# Nanobody mutations against a Cohnella faecalis HEPN AbiU2-like domain-containing protein

Target sequence: MQAGLCGLFGDNQRECLKEFREGGMNKVTKETSQLTQYVILMQVEVIQLLEDFAVWLGFKDDKFKKVSEQTIPTISKAIRQSLLTNILISTCKLYEYPGRNTANVSLRRFLDYFKQNFDKIVQSPVHKNLTIADIEDDLEKIDELNKAITSTFNLRNKILGHIDINYIGDAGKHLADSVRSRDSLLKLINTAAVIIQKHMKPLMCGDLIYPATVASEIKVLKKSLKDYM

Starting nanobody (VHH): QVQLVESGGGLAQAGGSLRLSCAASGRDADLLFMAWFRQPPGKEREFVAAGSRNLDTTYYADSVKGRFTISRDNAKNTVYLQMNSLKPEDTAVYYCAANNINVGENEEFYLYWGQGTQVTVSS

Predicted starting complex, target first:
Amino acid sequence: MQAGLCGLFGDNQRECLKEFREGGMNKVTKETSQLTQYVILMQVEVIQLLEDFAVWLGFKDDKFKKVSEQTIPTISKAIRQSLLTNILISTCKLYEYPGRNTANVSLRRFLDYFKQNFDKIVQSPVHKNLTIADIEDDLEKIDELNKAITSTFNLRNKILGHIDINYIGDAGKHLADSVRSRDSLLKLINTAAVIIQKHMKPLMCGDLIYPATVASEIKVLKKSLKDYM
Amino acid sequence: QVQLVESGGGLAQAGGSLRLSCAASGRDADLLFMAWFRQPPGKEREFVAAGSRNLDTTYYADSVKGRFTISRDNAKNTVYLQMNSLKPEDTAVYYCAANNINVGENEEFYLYWGQGTQVTVSS
């Protein structure tokens, strides 16, 4: 379980999990252990999502696209489409409503579990400073995003579902959907990161850190493509 | 919702100094990762500096390292940009930006933006 996670997230993640174990995890209830597992699994998803979204935005940038469309148009298109697909799938998993597939961990499933088992979970020294109000605040943040969630689910369904004849014939509508989905995705991804970071703090983990090098790597790639032109 | 208000812009002479301020208000404003961007006349907006709440992590564009310093007054939810040894090339509209997580130099991830404040550096 933990070995794969440690390798993916660098020294802060590994140190976080070590401190959690040494800080008394063996004295916690089943409910606290389950909640911690939810946090760790969602953290993995969000870290990858932050990276995928940053790369996708870099490839979507008009100035990068101007260069990439003249040099590597097929590769650039494939990367943008693949990243958007992954971003939509992952974001929709995080915002999935409970009551279907029990294998997926979502923010609402995590928060509902925490709320239902609150009295047992806050007996742990790790979670003793969290309150019902903290959980309700997180649920309110999600409820405020209902339009963005709905829009993102609809876009996922269009991309992963049936060919939409009206969508194919309306390039202007397709472009508008793409712009609005970016703003909706940014709101959803940021809110997920904020909620998860809040619940990572009791585990003595570091802050979620957006991969700092993506912007500079995009700049390097753009320059290399310009030189090839 | 978060609102950012910049102040402190104006006219300076080359070699001079200015200090920009950005006050944050609204929900969770005390938790913000905050940054400065600038847009020179006729150019794209570019990164200047950013810092975590306690400034444990800071970022500076190469063009401003050693001349500009980011600082914070967390009691006032305010970030500052001390600009020393100003050059005419520093002339720009300076924008404050923020997010609830560390997004470094990545402009696209900043959710909240101020209106901008003009800095003009004359020869």

The site is mostly helical. Target residues L50, F53, A54 and L57 offer a hydrophobic surface, another helix presents L186, N190 and V194, and a loop carries Y210 to A212. The nanobody engages these mainly through CDR3, while R27 and D28 in CDR1 form salt bridges with the target's D137 to E144 stretch.

Numbering is sequential along each chain, not an antibody scheme. All structures and binding changes here are computed predictions, not observations. Each mutant is built on and compared with the reference, the best design so far.

## F109A and Y110F

In CDR3, F109 rests against target F53, A54, L57, L186 and Y210, while Y110 has no stable contact. Per the model, the pair probably boosts affinity, and both mutations enter the reference. A109 keeps only target Y210, and F110 grazes target L186. These reduced contacts do not explain the gain.

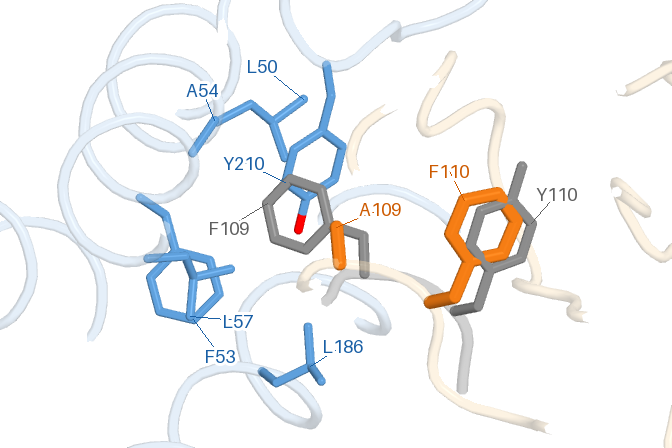
F109A and Y110F, with old side chains in gray, new ones in orange and target residues, including F53, L57, L186 and Y210, in blue. The close-ups each come from a single predicted structure, whose polar contacts are dashed; only those that persist from model to model count as bonds in the text.

## N106S and L111N

In CDR3, N106 brushes target Y210 and A215, and L111 packs against target L186 and N190. The mutant is predicted to bind far less strongly than the reference. S106 has no lasting contact, and N111 only skims leucine's partners. Lost hydrophobic packing is a plausible cause, though this pair cannot assign blame.

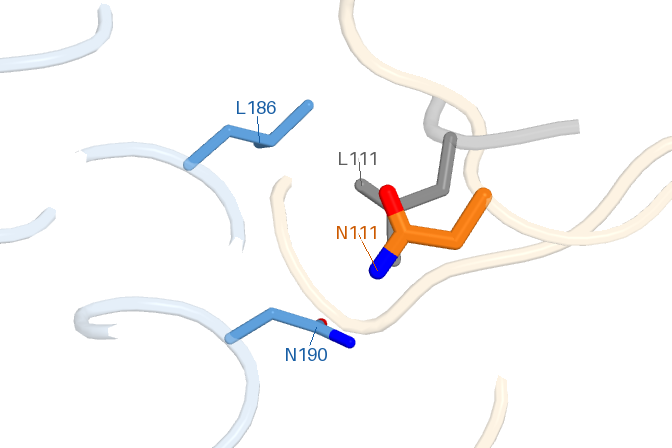
L111N beside target L186 and N190.

## I101S and N102W

CDR3 residue I101 touches target A193, while N102 lies against target I209 and shares a backbone hydrogen bond with Y210. One would expect this mutant to bind more weakly than the reference. The binder shifts, with S101 hydrogen bonding to target N190 and touching Y210, and W102 meeting target A212. These contacts may not repay the lost nonpolar side chain and backbone pairing.

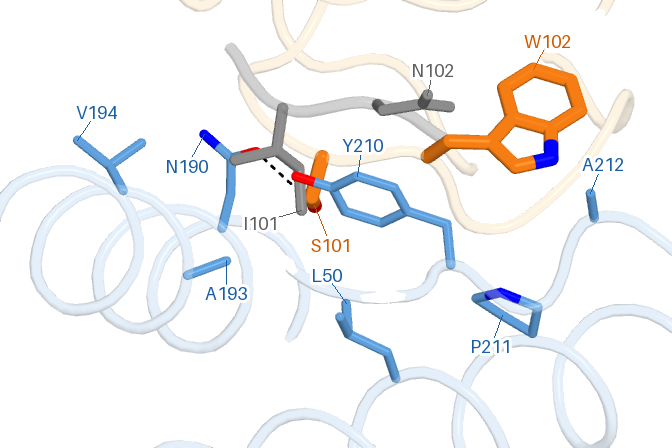
I101S and N102W with target N190, A193, Y210 and A212.

## N99I

N99, early in CDR3, hydrogen bonds to target N190. Under N99I, the modelled interface becomes stronger, and the mutation joins the reference. I99 packs against target L186 and N190. In the adjusted pose, binder I101 gains a backbone hydrogen bond to target N190, and binder L111 reaches target K187. Covering the target's leucine with a nonpolar group seems worth more than the original hydrogen bond.

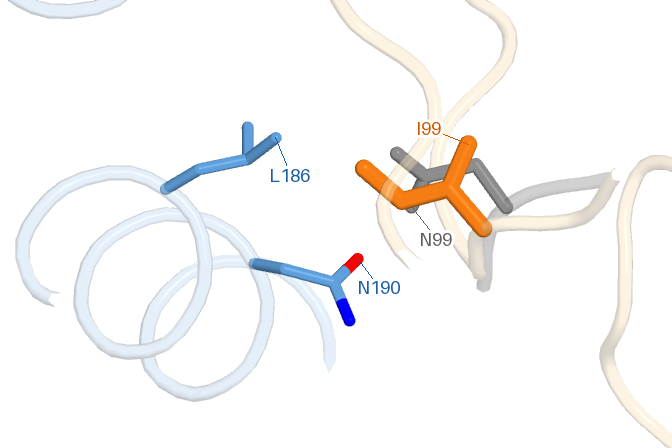
N99I beside target L186 and N190.

## L111I

Binder L111 now lies against target L186 and K187. The isoleucine mutant is a worse predicted binder than the reference. I111 keeps both partners and adds N190, but binder N106 and A109 lose their packing with target Y210. Branching closer to the backbone may disturb the loop even though the chemistry stays hydrophobic.

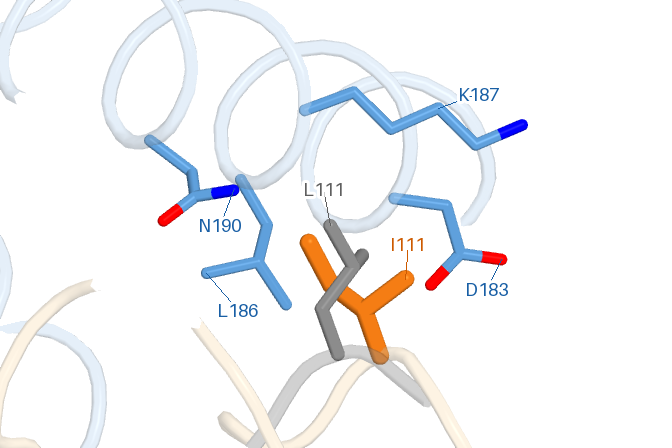
L111I with target D183, L186, K187 and N190.

## L31N and F110Y

L31 in CDR1 has a marginal contact with target V194, as F110 does with target L186. According to the model, these mutations probably leave affinity about the same, and the reference stands. N31 makes no steady contact, and Y110 still grazes target L186. Both positions look peripheral, which hints, without proving it, that F109A drives the earlier gain.

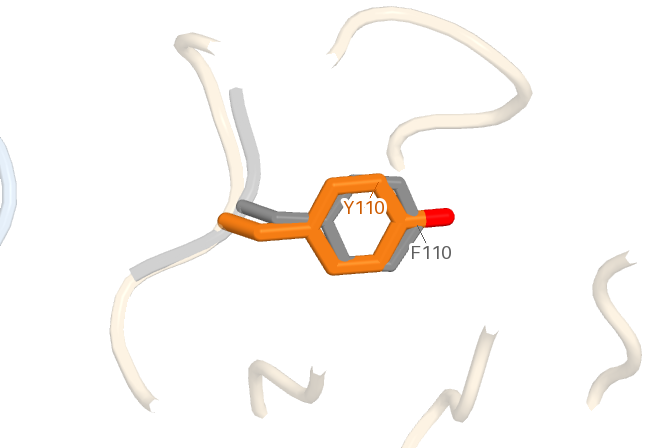
F110Y, with no target residue near enough to be drawn.

## I99L and E108K

I99 packs against target L186 and N190, and CDR3 residue E108 forms a salt bridge with target R182 while lying near the acidic D61. The mutant is computed to bind less strongly than the reference. L99 hardly reaches isoleucine's partners, and K108 pairs with target D62 but approaches the positive R182. The pose moves, and binder N102 loses its backbone bond to target Y210. Looser packing or charge repulsion could be responsible.

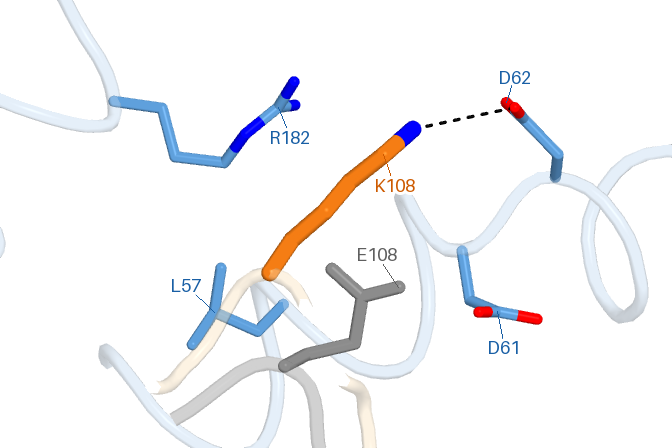
E108K among target L57, D61, D62 and R182.

## I99Q and N100S

I99 covers target L186 and N190, while its neighbor N100 hydrogen bonds to target N190 and touches V194. One would expect much weaker binding than with the reference. In a shifted pose, S100 retains those interactions, but Q99 leaves target L186 and only brushes N190. Lost nonpolar packing at 99 is a likely contributor, though the mutations are not separated.

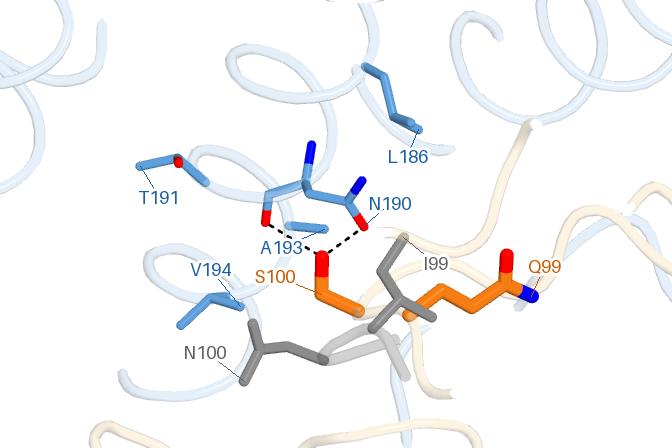
I99Q and N100S with target L186, N190 and V194.

## I99P

This mutation alone replaces the isoleucine lying against target L186 and N190. Under I99P, the interface is predicted to become far weaker. P99 scarcely meets target N190, and as the binder moves, its N100 and I101 each lose a hydrogen bond to that residue. Proline probably both removes packing and constrains the backbone unfavorably.

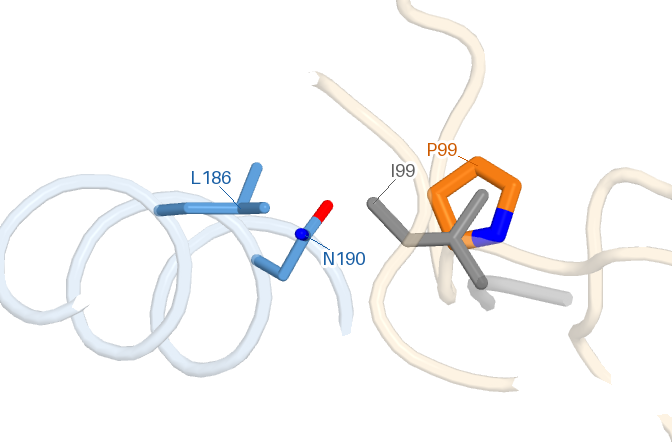
I99P beside target L186 and N190.

## L111N

L111, in contact with target L186 and K187, now becomes asparagine on its own. The mutant is a far worse predicted binder than the reference. The model cannot place it reliably, so its contacts are unknown. The result suggests that a small polar side chain cannot replace this leucine, and that L111N could account for the earlier loss alongside N106S.

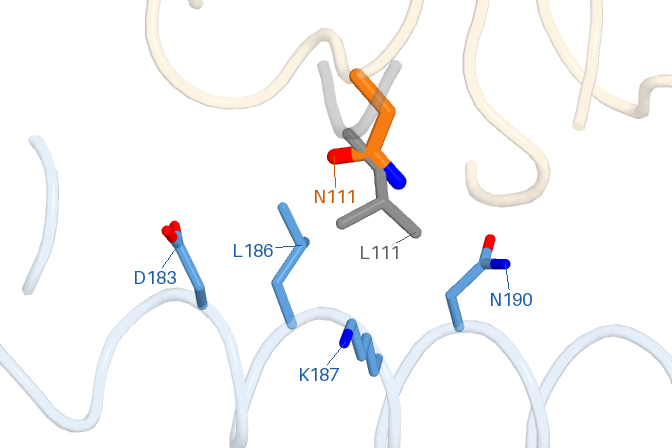
L111N with target D183, L186, K187 and N190.

## N100H and E105P

N100 hydrogen bonds to target N190 and packs against V194, while E105, further along CDR3, has no consistent partner. Per the model, the pair probably raises affinity greatly, and both mutations enter the reference. H100 keeps asparagine's contacts, and P105 settles on target A215.

The pose changes too. Binder Y59 hydrogen bonds to the backbone of target A212, binder D62 forms a salt bridge with target K219, and binder I101 reaches target L50, although binder N102 loses its backbone bond to target Y210. Proline may stiffen the loop in a useful shape, or histidine may fit better, but neither can be credited alone.

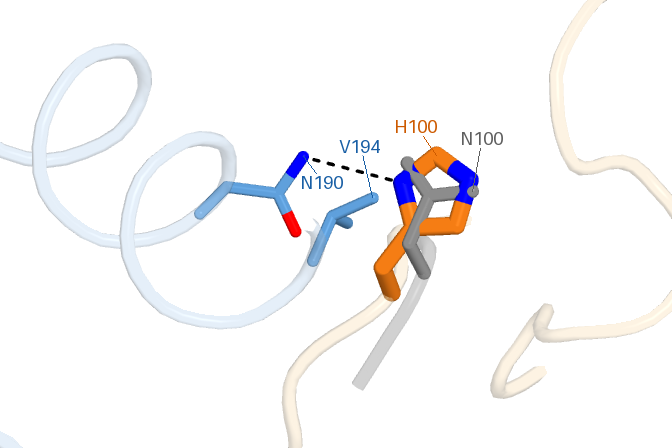
N100H beside target N190 and V194.

## Y59D and N102E

Y59 in CDR2 bonds to the target's A212 backbone and rests on A215, while N102 contacts target Y210. The mutant is predicted to bind less strongly than the reference. E102 keeps its partner, but D59 only skims target K219, and binder D62 loses its salt bridge there. Aspartate is probably too short to take over tyrosine's role, though the added charge at 102 may also matter.

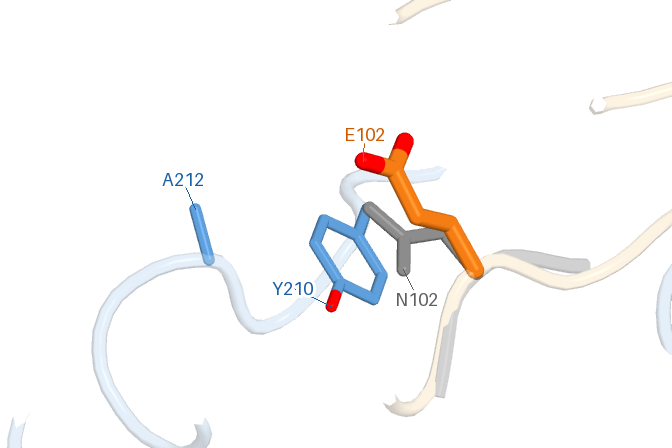
N102E with target Y210 and A212.

## I101M and N106P

I101 packs among target L50, I189, N190 and Y210, with a backbone hydrogen bond to N190, and N106 brushes target L57. One would expect this mutant to bind far more weakly than the reference. M101 keeps those contacts and adds target F53 and L186, P106 has no stable contact, and binder V103 loses target F53. Methionine may crowd the valine, or a second consecutive proline may distort the loop.

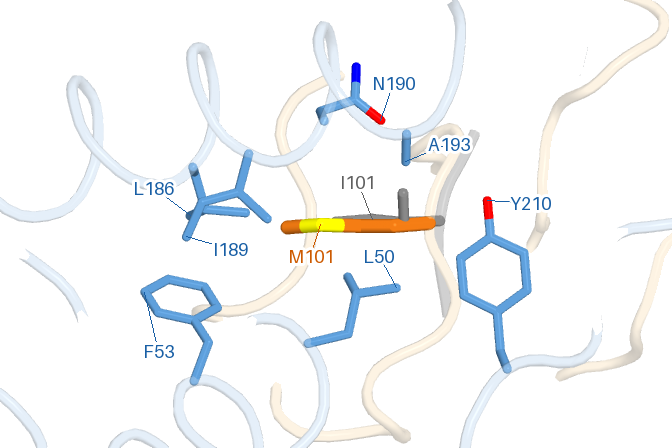
I101M among target L50, F53, L186, I189 and Y210.

## D28L and V103W

D28 forms a salt bridge with target K141 and touches V194, while CDR3 residue V103 sits on target L50, F53, A54 and L57. With these mutations, the computed interface becomes much weaker. L28 loses the salt bridge. W103 adds target I189 and P211, but binder D62, N102 and P105 lose their contacts with target K219, Y210 and A215, respectively. Both the missing charge and the bulky ring could contribute.

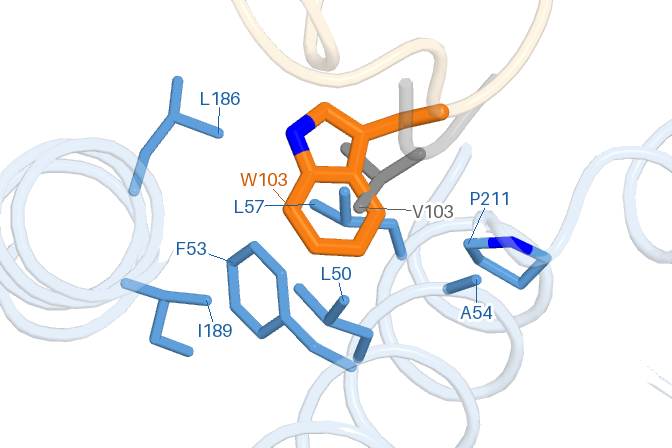
V103W among target L50, F53, A54, L57, I189 and P211.

## V103P and L111K

V103 occupies the target's hydrophobic patch around F53, and L111 contacts target L186, K187 and N190. The mutant is a far worse predicted binder than the reference. No dependable pose emerges, so contacts cannot explain the loss. Proline may bend the loop, and lysine would bring a positive charge near target K187.

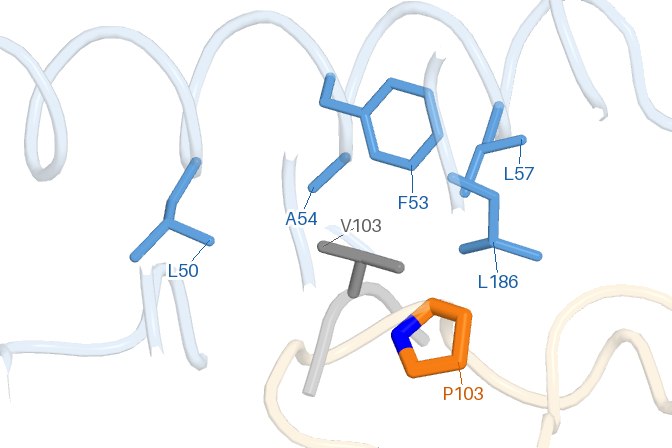
V103P with target L50, F53, A54, L57 and L186.

## Y59R and Y112S

Y59 engages target A212 and A215, and Y112, at the end of CDR3, grazes target N190. According to the model, the pair probably lowers affinity sharply. R59 keeps the hydrogen bond to target A212 but loses the packing on A215, and S112 has no steady contact. These modest changes do not fully explain so large a drop, and either ring might also support the nanobody's own structure.

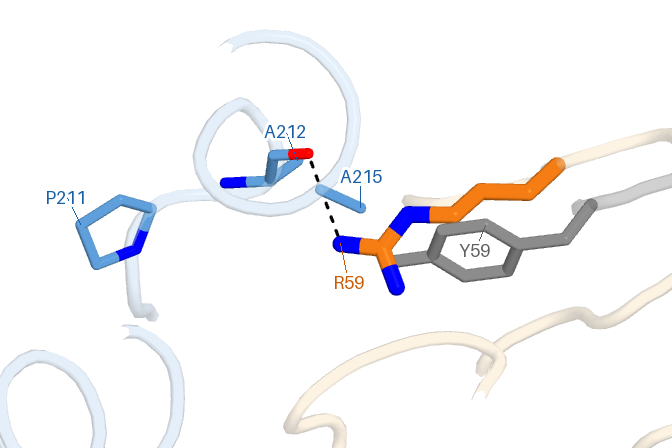
Y59R with target P211, A212 and A215.

## The design with N99I, N100H, E105P, F109A and Y110F

The best design overall is: QVQLVESGGGLAQAGGSLRLSCAASGRDADLLFMAWFRQPPGKEREFVAAGSRNLDTTYYADSVKGRFTISRDNAKNTVYLQMNSLKPEDTAVYYCAAIHINVGPNEEAFLYWGQGTQVTVSS

It is predicted to bind far better than the starting nanobody, and its interface is modelled with confidence.

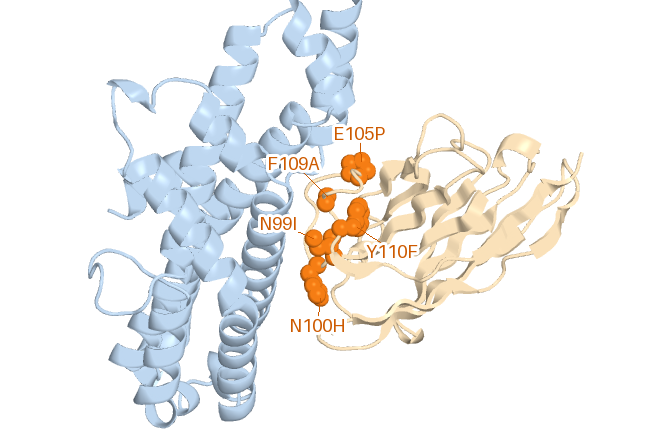
The whole complex, with the target in pale blue, the binder in pale orange and the side chains that differ from the start as orange spheres.

## What this target wants from a binder

The predictions favor medium-sized aliphatic side chains in CDR3: I99 and L111 on target L186, I101 between target L50 and Y210, and V103 on the target's F53 patch. Shape appears to matter as well as hydrophobicity, since even L111I lowers predicted binding. Target N190 serves as a polar anchor for binder H100 and the I101 backbone. H100 with P105, and A109 with F110, are supported as pairs.

Around this core, the favored design keeps the aromatic Y59 against target A212 and A215. It also keeps complementary charges: binder R27 with target D137, E140 and E144, binder D28 with target K141, and framework D62 with target K219. None of these outer positions is tested alone.

The predictions argue against polar residues at 99 or 111 and against proline at 99. Larger side chains at 101 or 103 and prolines at 103 or 106 also warrant caution, though that evidence comes only from double mutants. Touching more of the target does not by itself predict tighter binding.